Fitting a nanobody to a Spirochaetota helix-turn-helix domain

This site on a helix-turn-helix domain protein from Spirochaetota mixes aromatic and aliphatic side chains with lysine, arginine and a long, proline-rich loop. A binder has to cover the greasy surface while accommodating the charges and exposed backbone around it. All structures and binding outcomes here come from computation, not measurement.

Target sequence: MSDSEVCQVNDSNDEVMDIERAARFLKCGTSTLYRYVCHRSIPCIKMGSRTLFKRSDLLVWLDQYRRDPVGFLPPGRQVS

Starting nanobody: QVQLQESGGGLVQAGGSLRLSCAASGSSDIPLYEGWYRQAPGKQRELVAAIDLIDRAYYANSVKGRFTISRDNAANTVYLQMNSLKPEDTAVYYCNVRELSFTGRLYDYWGQGTQVTVSS

Predicted complex (target, then binder):
Amino acid sequence: MSDSEVCQVNDSNDEVMDIERAARFLKCGTSTLYRYVCHRSIPCIKMGSRTLFKRSDLLVWLDQYRRDPVGFLPPGRQVS
Amino acid sequence: QVQLQESGGGLVQAGGSLRLSCAASGSSDIPLYEGWYRQAPGKQRELVAAIDLIDRAYYANSVKGRFTISRDNAANTVYLQMNSLKPEDTAVYYCNVRELSFTGRLYDYWGQGTQVTVSS
Repeated sequence: MSDSEVCQVNDSNDEVMDIERAARFLKCGTSTLYRYVCHRSIPCIKMGSRTLFKRSDLLVWLDQYRRDPVGFLPPGRQVS
Repeated sequence: QVQLQESGGGLVQAGGSLRLSCAASGSSDIPLYEGWYRQAPGKQRELVAAIDLIDRAYYANSVKGRFTISRDNAANTVYLQMNSLKPEDTAVYYCNVRELSFTGRLYDYWGQGTQVTVSS
């Protein structure tokens, strides 16, 4: 209910997720996601000791990789 | 290290259908794109289809309307449904995962390939 039906709530695009929910959204482990946070390579919200993620922020962040179609083509001799 | 295993290739007559599967295993960074490339003899490897984290699909113009990419997250498997196959689709098909590392670098992982042969 809390995660599977995000599209049923008008505010689902602005859902604030904890680390476990964000890791499921990104299809990675929570320890992996913490590593991204520590390296400041992913947008997050710090609220005291808690690390939170806005779904809309993550979607904007992912979009920067969508607009680089070169990312689907290996450079030079990396076809293998 | 992500390991990818393709299956479902084979010989089929023109107009026929095949469904390719790619099972992923191993630890991974954020898998930004999962998809399929193909390489015919004497040609460069080319994108066929890809799917992103929120299930948006991307297709080469040559396969639009005939091929459909999908994903089963519970099975950690990506599929390519290939309909209305043509001899020009003959190639080795490779599964690919493009991951974003924590350093911001992009890495590609590849399966071993599965042969698809479409006879006229």

Residues are numbered sequentially along each chain, without an antibody numbering scheme. In the starting model, the nanobody's CDR1 lies across target Leu26, Tyr36 and Trp61 and reaches the backbone of Arg66. CDR2 covers target Phe25, Leu59 and Leu62, CDR3 meets Tyr36, His39 and Tyr65, and the framework leans against Phe72. The starting design is the first running best, and every replacement is made in the nanobody.

The first step changes Tyr33 to Phe in CDR1 and Leu53 to Met in CDR2, and the design ranks lower. Without its hydroxyl, residue 33 loses the hydrogen bond to the target's Arg66 backbone and leaves Phe72 for Tyr65 and Arg66. Met53 keeps target Leu26 and Leu62 but drops Lys27. The pose shifts, and either replacement could be responsible.

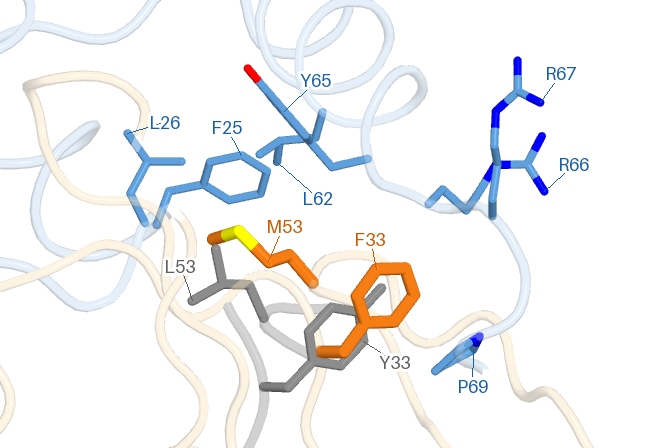
Leu53 to Met and Tyr33 to Phe near target Leu26, Leu62, Tyr65 and Arg66, with old side chains gray, new ones orange and target residues blue. These views use one predicted model apiece and draw its polar contacts as dashes; the discussion ignores those that don't recur across predictions.

Combining Tyr33 to Leu with the CDR3 replacements Leu100 to Val and Phe102 to Leu scores far below the running best. No reliable pose emerges. All three side chains shrink, which may remove too much of the contact with target Phe72, Trp61, Tyr65 and Tyr36 at once.

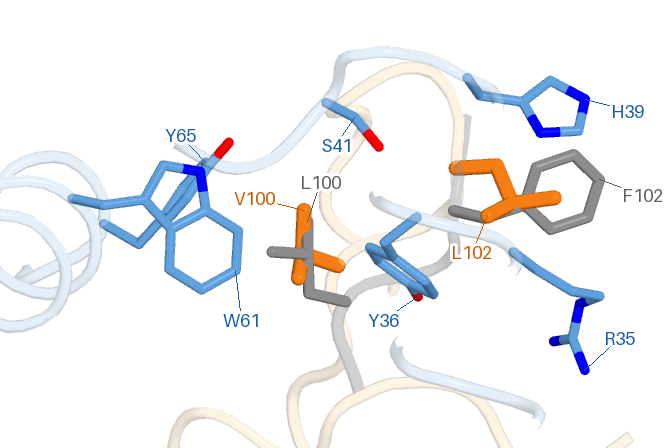
Phe102 to Leu and Leu100 to Val, with target Arg35, Tyr36, Trp61 and Tyr65.

With Ser28 to Thr and Tyr33 to Leu, both in CDR1, the nanobody is predicted to bind more weakly. Thr28 only grazes the target, and Leu33 finds no lasting partner. As the pose moves, the nanobody's Leu47 and Ala50 also leave target Phe72, suggesting that the tyrosine helps seat this face.

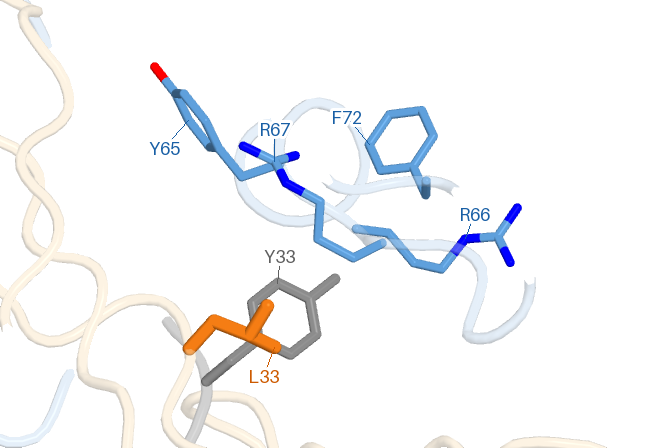
Tyr33 to Leu beside target Arg66 and Phe72.

Leu53 to Tyr, together with Ser101 to Leu in CDR3, is predicted to be neutral. The tyrosine gives up target Leu26 and Lys27, lies against Leu59, Leu62 and Arg66, and hydrogen-bonds to Asp63. Nanobody Ile54 meanwhile loses target Phe25, so gains and losses may cancel. Leu101, like the serine, only brushes target Tyr36.

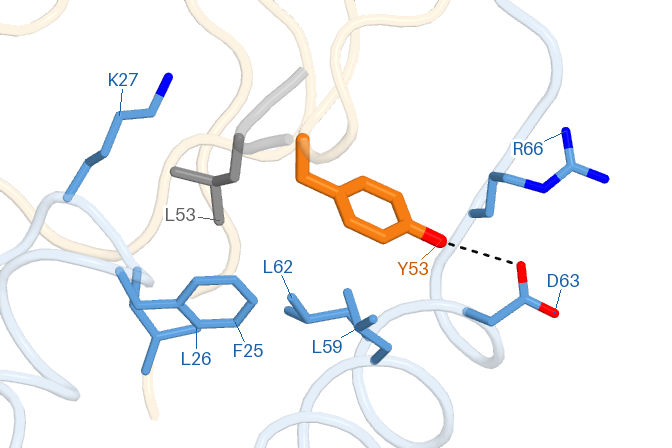
Leu53 to Tyr among target Leu26, Leu59, Leu62 and Asp63.

The next step, Arg98 to Gln and Ser101 to Trp in CDR3, ranks about level with the running best. Gln98 rests against target Arg67, whereas the arginine touched Phe72 and bonded to the Gly71 backbone. Trp101 bonds to target Tyr36 through its main chain, while nanobody Ile30 loses its own such bond. Neither original side chain appears essential.

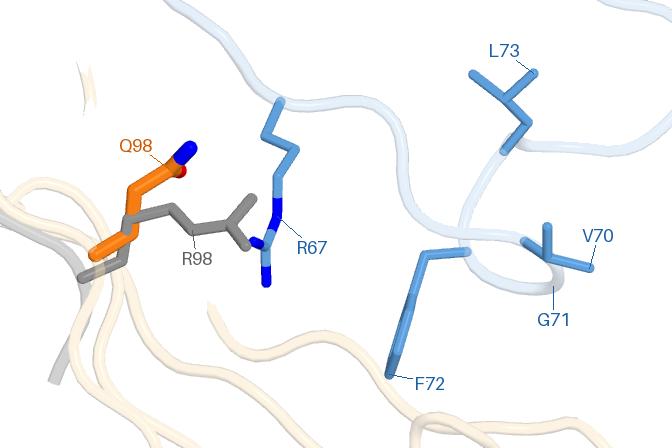
Arg98 to Gln near target Arg67, Gly71 and Phe72.

Arg98 to Phe with Leu100 to Glu is predicted to be strongly deleterious. The complex cannot be modelled with confidence. Leu100 sat against target Trp61 and Tyr65, where burying a carboxylate would probably be costly, although Phe98 also removes a hydrogen-bond donor and may share the blame.

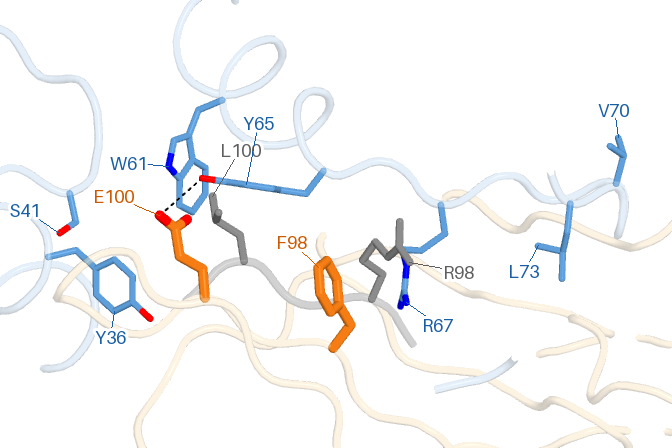
Leu100 to Glu and Arg98 to Phe, with target Trp61, Tyr65 and Arg67.

A design carrying Ser28 to Leu, Tyr33 to Leu and Phe102 to Leu comes out behind in the prediction. Leu102 preserves the phenylalanine's contacts with target Arg35, Tyr36, His39 and Ser41, but neither new CDR1 leucine engages steadily. The pose shifts and nanobody Ile30 leaves target Leu26 and Cys28, which points to CDR1 as the likelier problem.

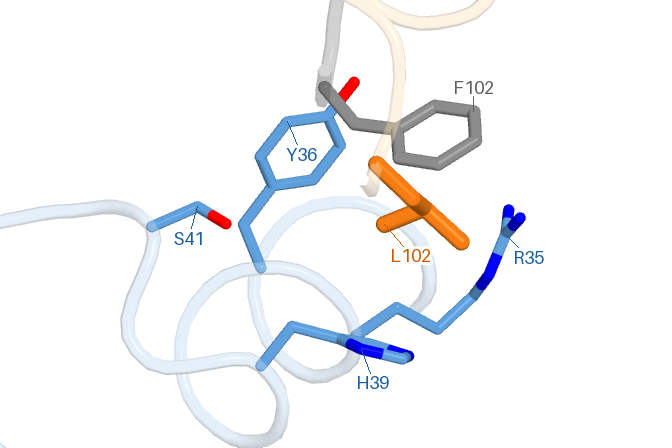
Phe102 to Leu against target Arg35, Tyr36 and His39.

Changing Asp29 to Glu and Tyr33 to Leu in CDR1, and Arg56 to Ile in CDR2, also ranks lower. The longer Glu29 keeps the hydrogen bond to target Tyr36 and adds a salt bridge with Arg35. However, Leu33 cannot bond to the target's Arg66 backbone, and Ile56 forfeits the salt bridge with Asp63. These losses seem to outweigh the new ion pair.

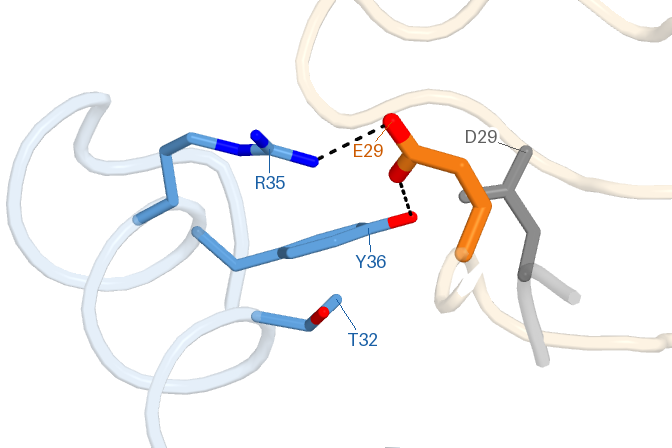
Asp29 to Glu beside target Arg35 and Tyr36.

Tyr33 to Phe, Tyr58 to Phe in CDR2 and Phe102 to Leu together score below the running best. Phe58 keeps target Arg66 and adds Pro69, and Leu102 again retains its position's contacts. Phe33 touches target Arg66 without bonding to it, and Ile30 loses its backbone bond to target Tyr36. The missing hydroxyl at 33 is a recurring suspect.

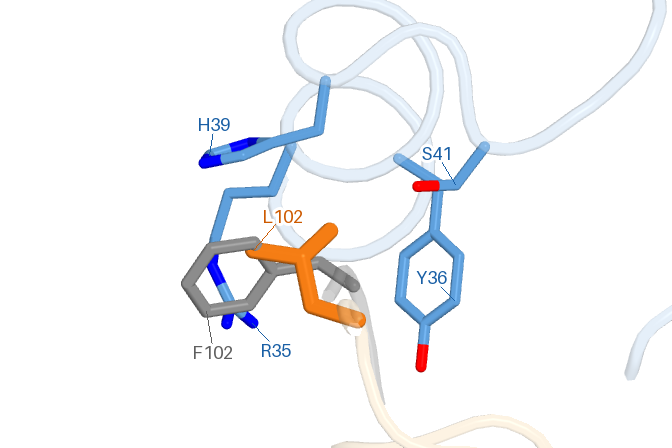
Phe102 to Leu with target Arg35, Tyr36, His39 and Ser41.

The combination of Tyr33 to Val, Ser101 to Asp and Phe102 to Pro is predicted to bind more weakly. Val33 touches target Phe72 but makes no hydrogen bond, and Asp101 stays peripheral. Pro102 keeps target Arg35, Tyr36 and the backbone bond to Ser41, though it no longer reaches His39. Nanobody Asp29 also loses its bond to target Tyr36, so the cause is hard to assign.

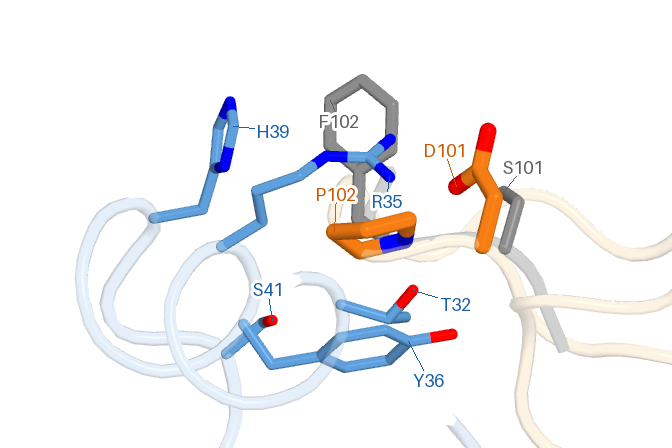
Phe102 to Pro and Ser101 to Asp near target Arg35, Tyr36 and His39.

Ile54 to Leu and Arg56 to Lys in CDR2, with Leu106 to Glu in CDR3, come out ahead in the prediction and become the running best. Leu54 covers target Phe25 and Leu59 as the isoleucine did. Lys56 disengages, giving up the salt bridge with target Asp63 but also ending a close approach to positively charged Arg66. Glu106, replacing a leucine that lay against target Tyr65, pairs with Arg67, and Tyr33 now bonds to the backbone of that same arginine. Better charge matching is a plausible explanation, though no replacement is isolated.

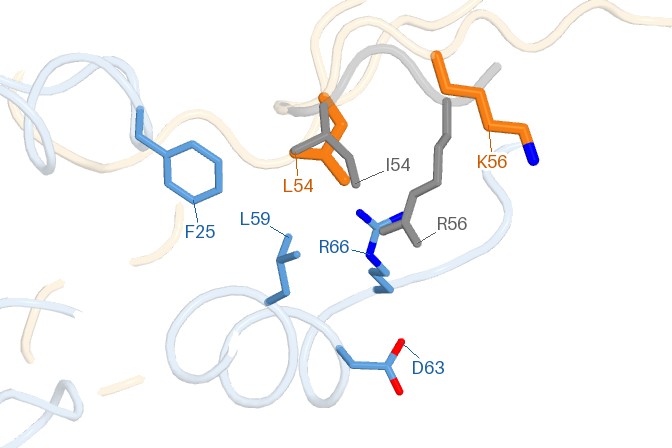
Ile54 to Leu and Arg56 to Lys, with target Phe25, Leu59, Asp63 and Arg66.

On this new background, Ile30 to Tyr, Tyr58 to Trp and Phe102 to Trp rank far lower. The prediction yields no dependable pose. Each side chain grows, and crowding seems especially likely at CDR1 position 30, where isoleucine nestled among target Leu26, Cys28, Tyr36 and Trp61.

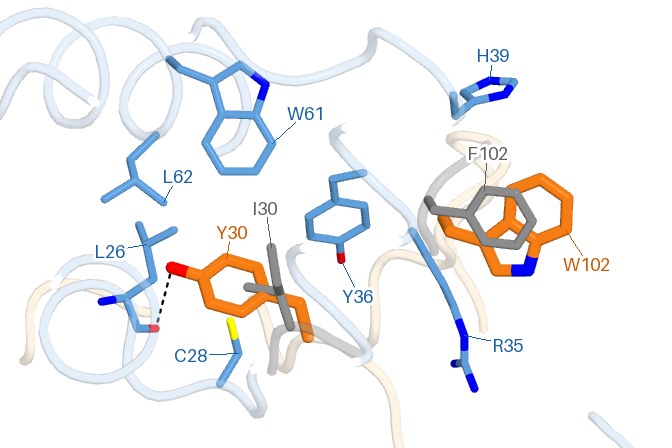
Ile30 to Tyr and Phe102 to Trp near target Leu26, Tyr36, His39 and Trp61.

Ser28 to Asp with Asp29 to Gly is predicted to be beneficial, and both are carried forward in the running best. The pair moves the negative charge back one position, where it forms a salt bridge with target Arg35. Gly29 gives up the aspartate's hydrogen bond to target Tyr36, but Ile30 regains its backbone bond to that residue. Glycine's flexibility may help the loop settle.

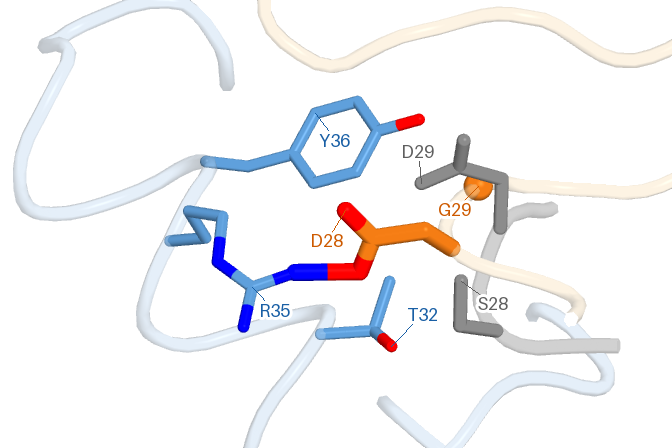
Asp29 to Gly and Ser28 to Asp beside target Thr32, Arg35 and Tyr36.

A step comprising Gly29 to Asp, Tyr33 to Phe and Glu106 to Leu scores far below the running best. Asp29 recovers its bond to target Tyr36. Target Arg67, however, loses both the salt bridge from residue 106 and the backbone hydrogen bond from residue 33. Releasing both holds on that loop probably accounts for much of the drop.

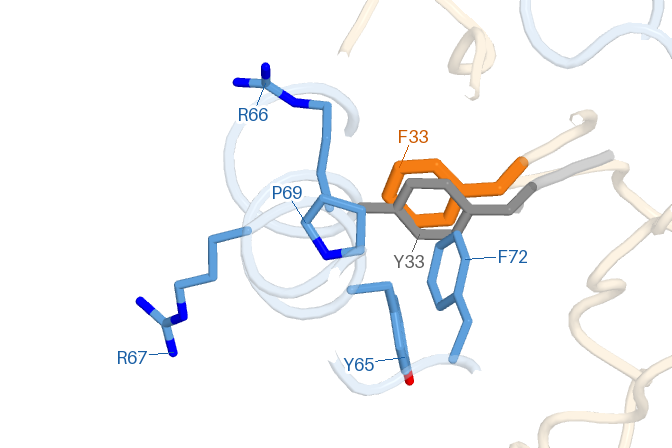
Tyr33 to Phe among target Tyr65, Arg66, Arg67 and Phe72.

With Leu53 to Val, Phe102 to Pro and the CDR3 replacement Gly104 to Leu, the design is predicted to bind more tightly and takes over as the running best. Val53 keeps target Leu26, Lys27 and Leu62 and adds a backbone bond to Lys27. Leu104 fills space against target Ser41 and Tyr65, which the glycine hardly reached, and nanobody Asp52 gains a salt bridge with target Arg66. Pro102 makes the same contacts as in the earlier, lower-ranking design, so proline appears acceptable here without being the established source of the gain.

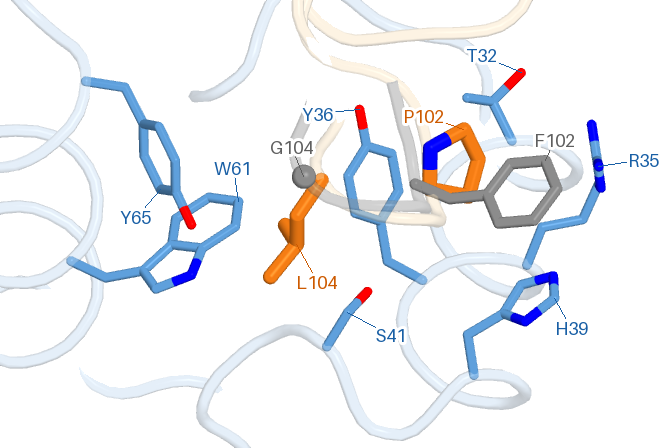
Phe102 to Pro and Gly104 to Leu, with target Arg35, Tyr36, Ser41 and Tyr65.

Tyr33 to Trp, with Leu104 to Trp and Tyr107 to Arg in CDR3, falls far behind in the prediction. Trp33 spreads over the target loop from Arg67 to Phe72 but lacks the bond to the Arg67 backbone. Trp104 meets the same partners as the leucine, and residue 107 remains out of steady contact. Extra ring surface seems a poor substitute for the hydroxyl.

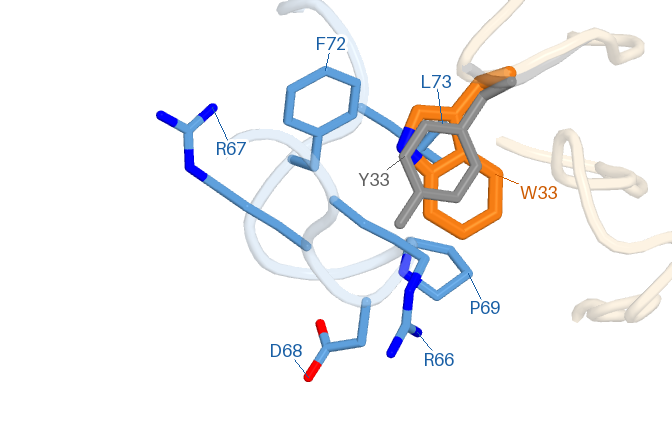
Tyr33 to Trp along target Arg67, Asp68, Pro69 and Phe72.

Asp28 to Asn, with Leu100 to Phe and Tyr109 to Phe in CDR3, is predicted to be strongly deleterious. Neutral Asn28 loses the salt bridge with target Arg35 and the hydrogen bond to Thr32. Phe100 keeps the leucine's partners, though nanobody Leu32 loses target Tyr65, and residue 109 stays off the interface. The lost charge is the most visible cause, but the larger ring may contribute.

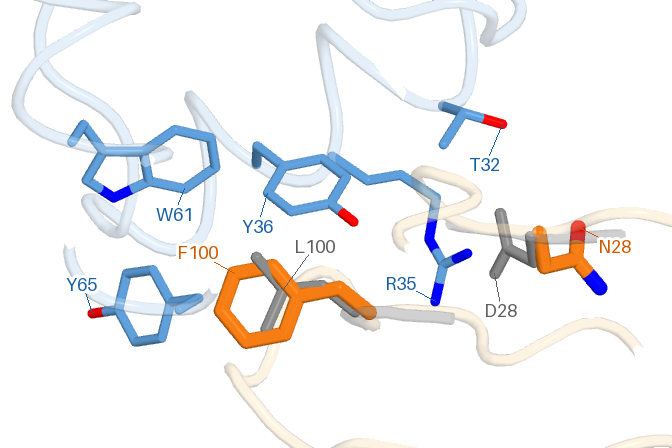
Leu100 to Phe and Asp28 to Asn, with target Thr32, Arg35, Trp61 and Tyr65.

Pro31 to Trp in CDR1, Tyr58 to Trp and Pro102 to Asn rank far lower. Trp31 only skims target Lys27, where the proline fitted closely, and Trp58 abandons target Asp68 and Pro69. Asn102 moves toward target Thr32, leaving Tyr36 and Ser41, while nanobody Asp28 loses its salt bridge with target Arg35. Removing both prolines may also loosen the loops.

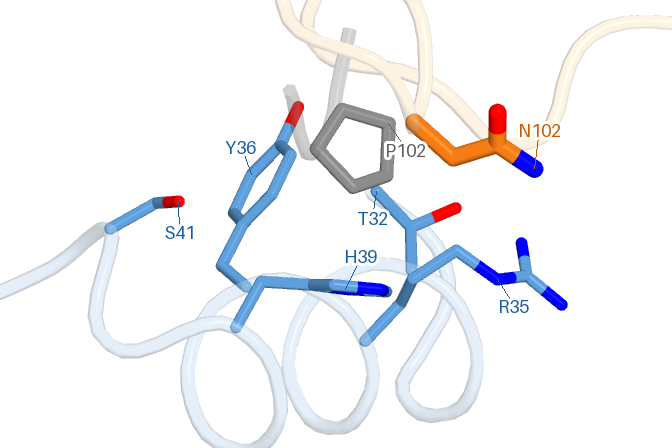
Pro102 to Asn near target Thr32, Arg35, Tyr36 and Ser41.

The best design overall combines Ser28 to Asp, Asp29 to Gly, Leu53 to Val, Ile54 to Leu, Arg56 to Lys, Phe102 to Pro, Gly104 to Leu and Leu106 to Glu. It ranks far above the start, with a confidently predicted interface.

Final nanobody: QVQLQESGGGLVQAGGSLRLSCAASGSDGIPLYEGWYRQAPGKQRELVAAIDVLDKAYYANSVKGRFTISRDNAANTVYLQMNSLKPEDTAVYYCNVRELSPTLREYDYWGQGTQVTVSS

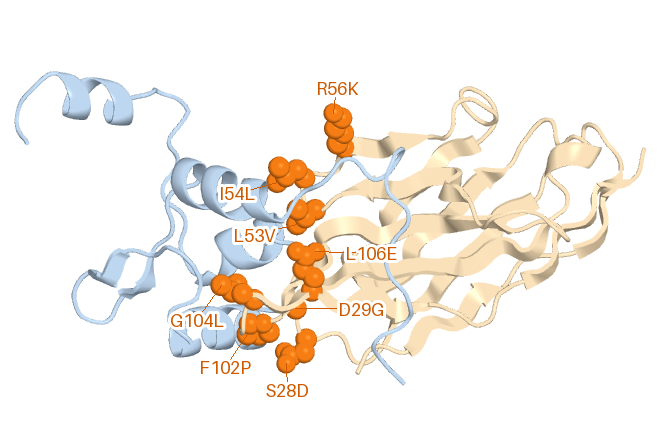
The final complex, with the target pale blue, the nanobody pale orange and side chains that differ from the start as orange spheres.

For this target, the predictions favor a compact hydrophobic core edged with acids. The nanobody's Ile30 and Leu100 cover the patch around target Tyr36 and Trp61, Val53 and Leu54 cover Phe25, Leu26, Leu59 and Leu62, and Leu104 adds contact with Tyr65. Position 102 suits a nonpolar residue such as proline or phenylalanine that keeps the backbone bond to target Ser41. Around this core, Asp28 pairs with target Arg35, Glu106 with Arg67, Asp52 with Arg66 and Asp55 with Lys27.

The predictions also favor keeping Tyr33, which can both lie against the target's loop and hydrogen-bond to its backbone; every design that replaces it ranks lower. They disfavor removing the acids at 28 and 106, replacing Leu100, and adding bulk at 30, 31 or 58, while position 101 looks permissive. Because every step changes several residues, these preferences remain inferences from combinations.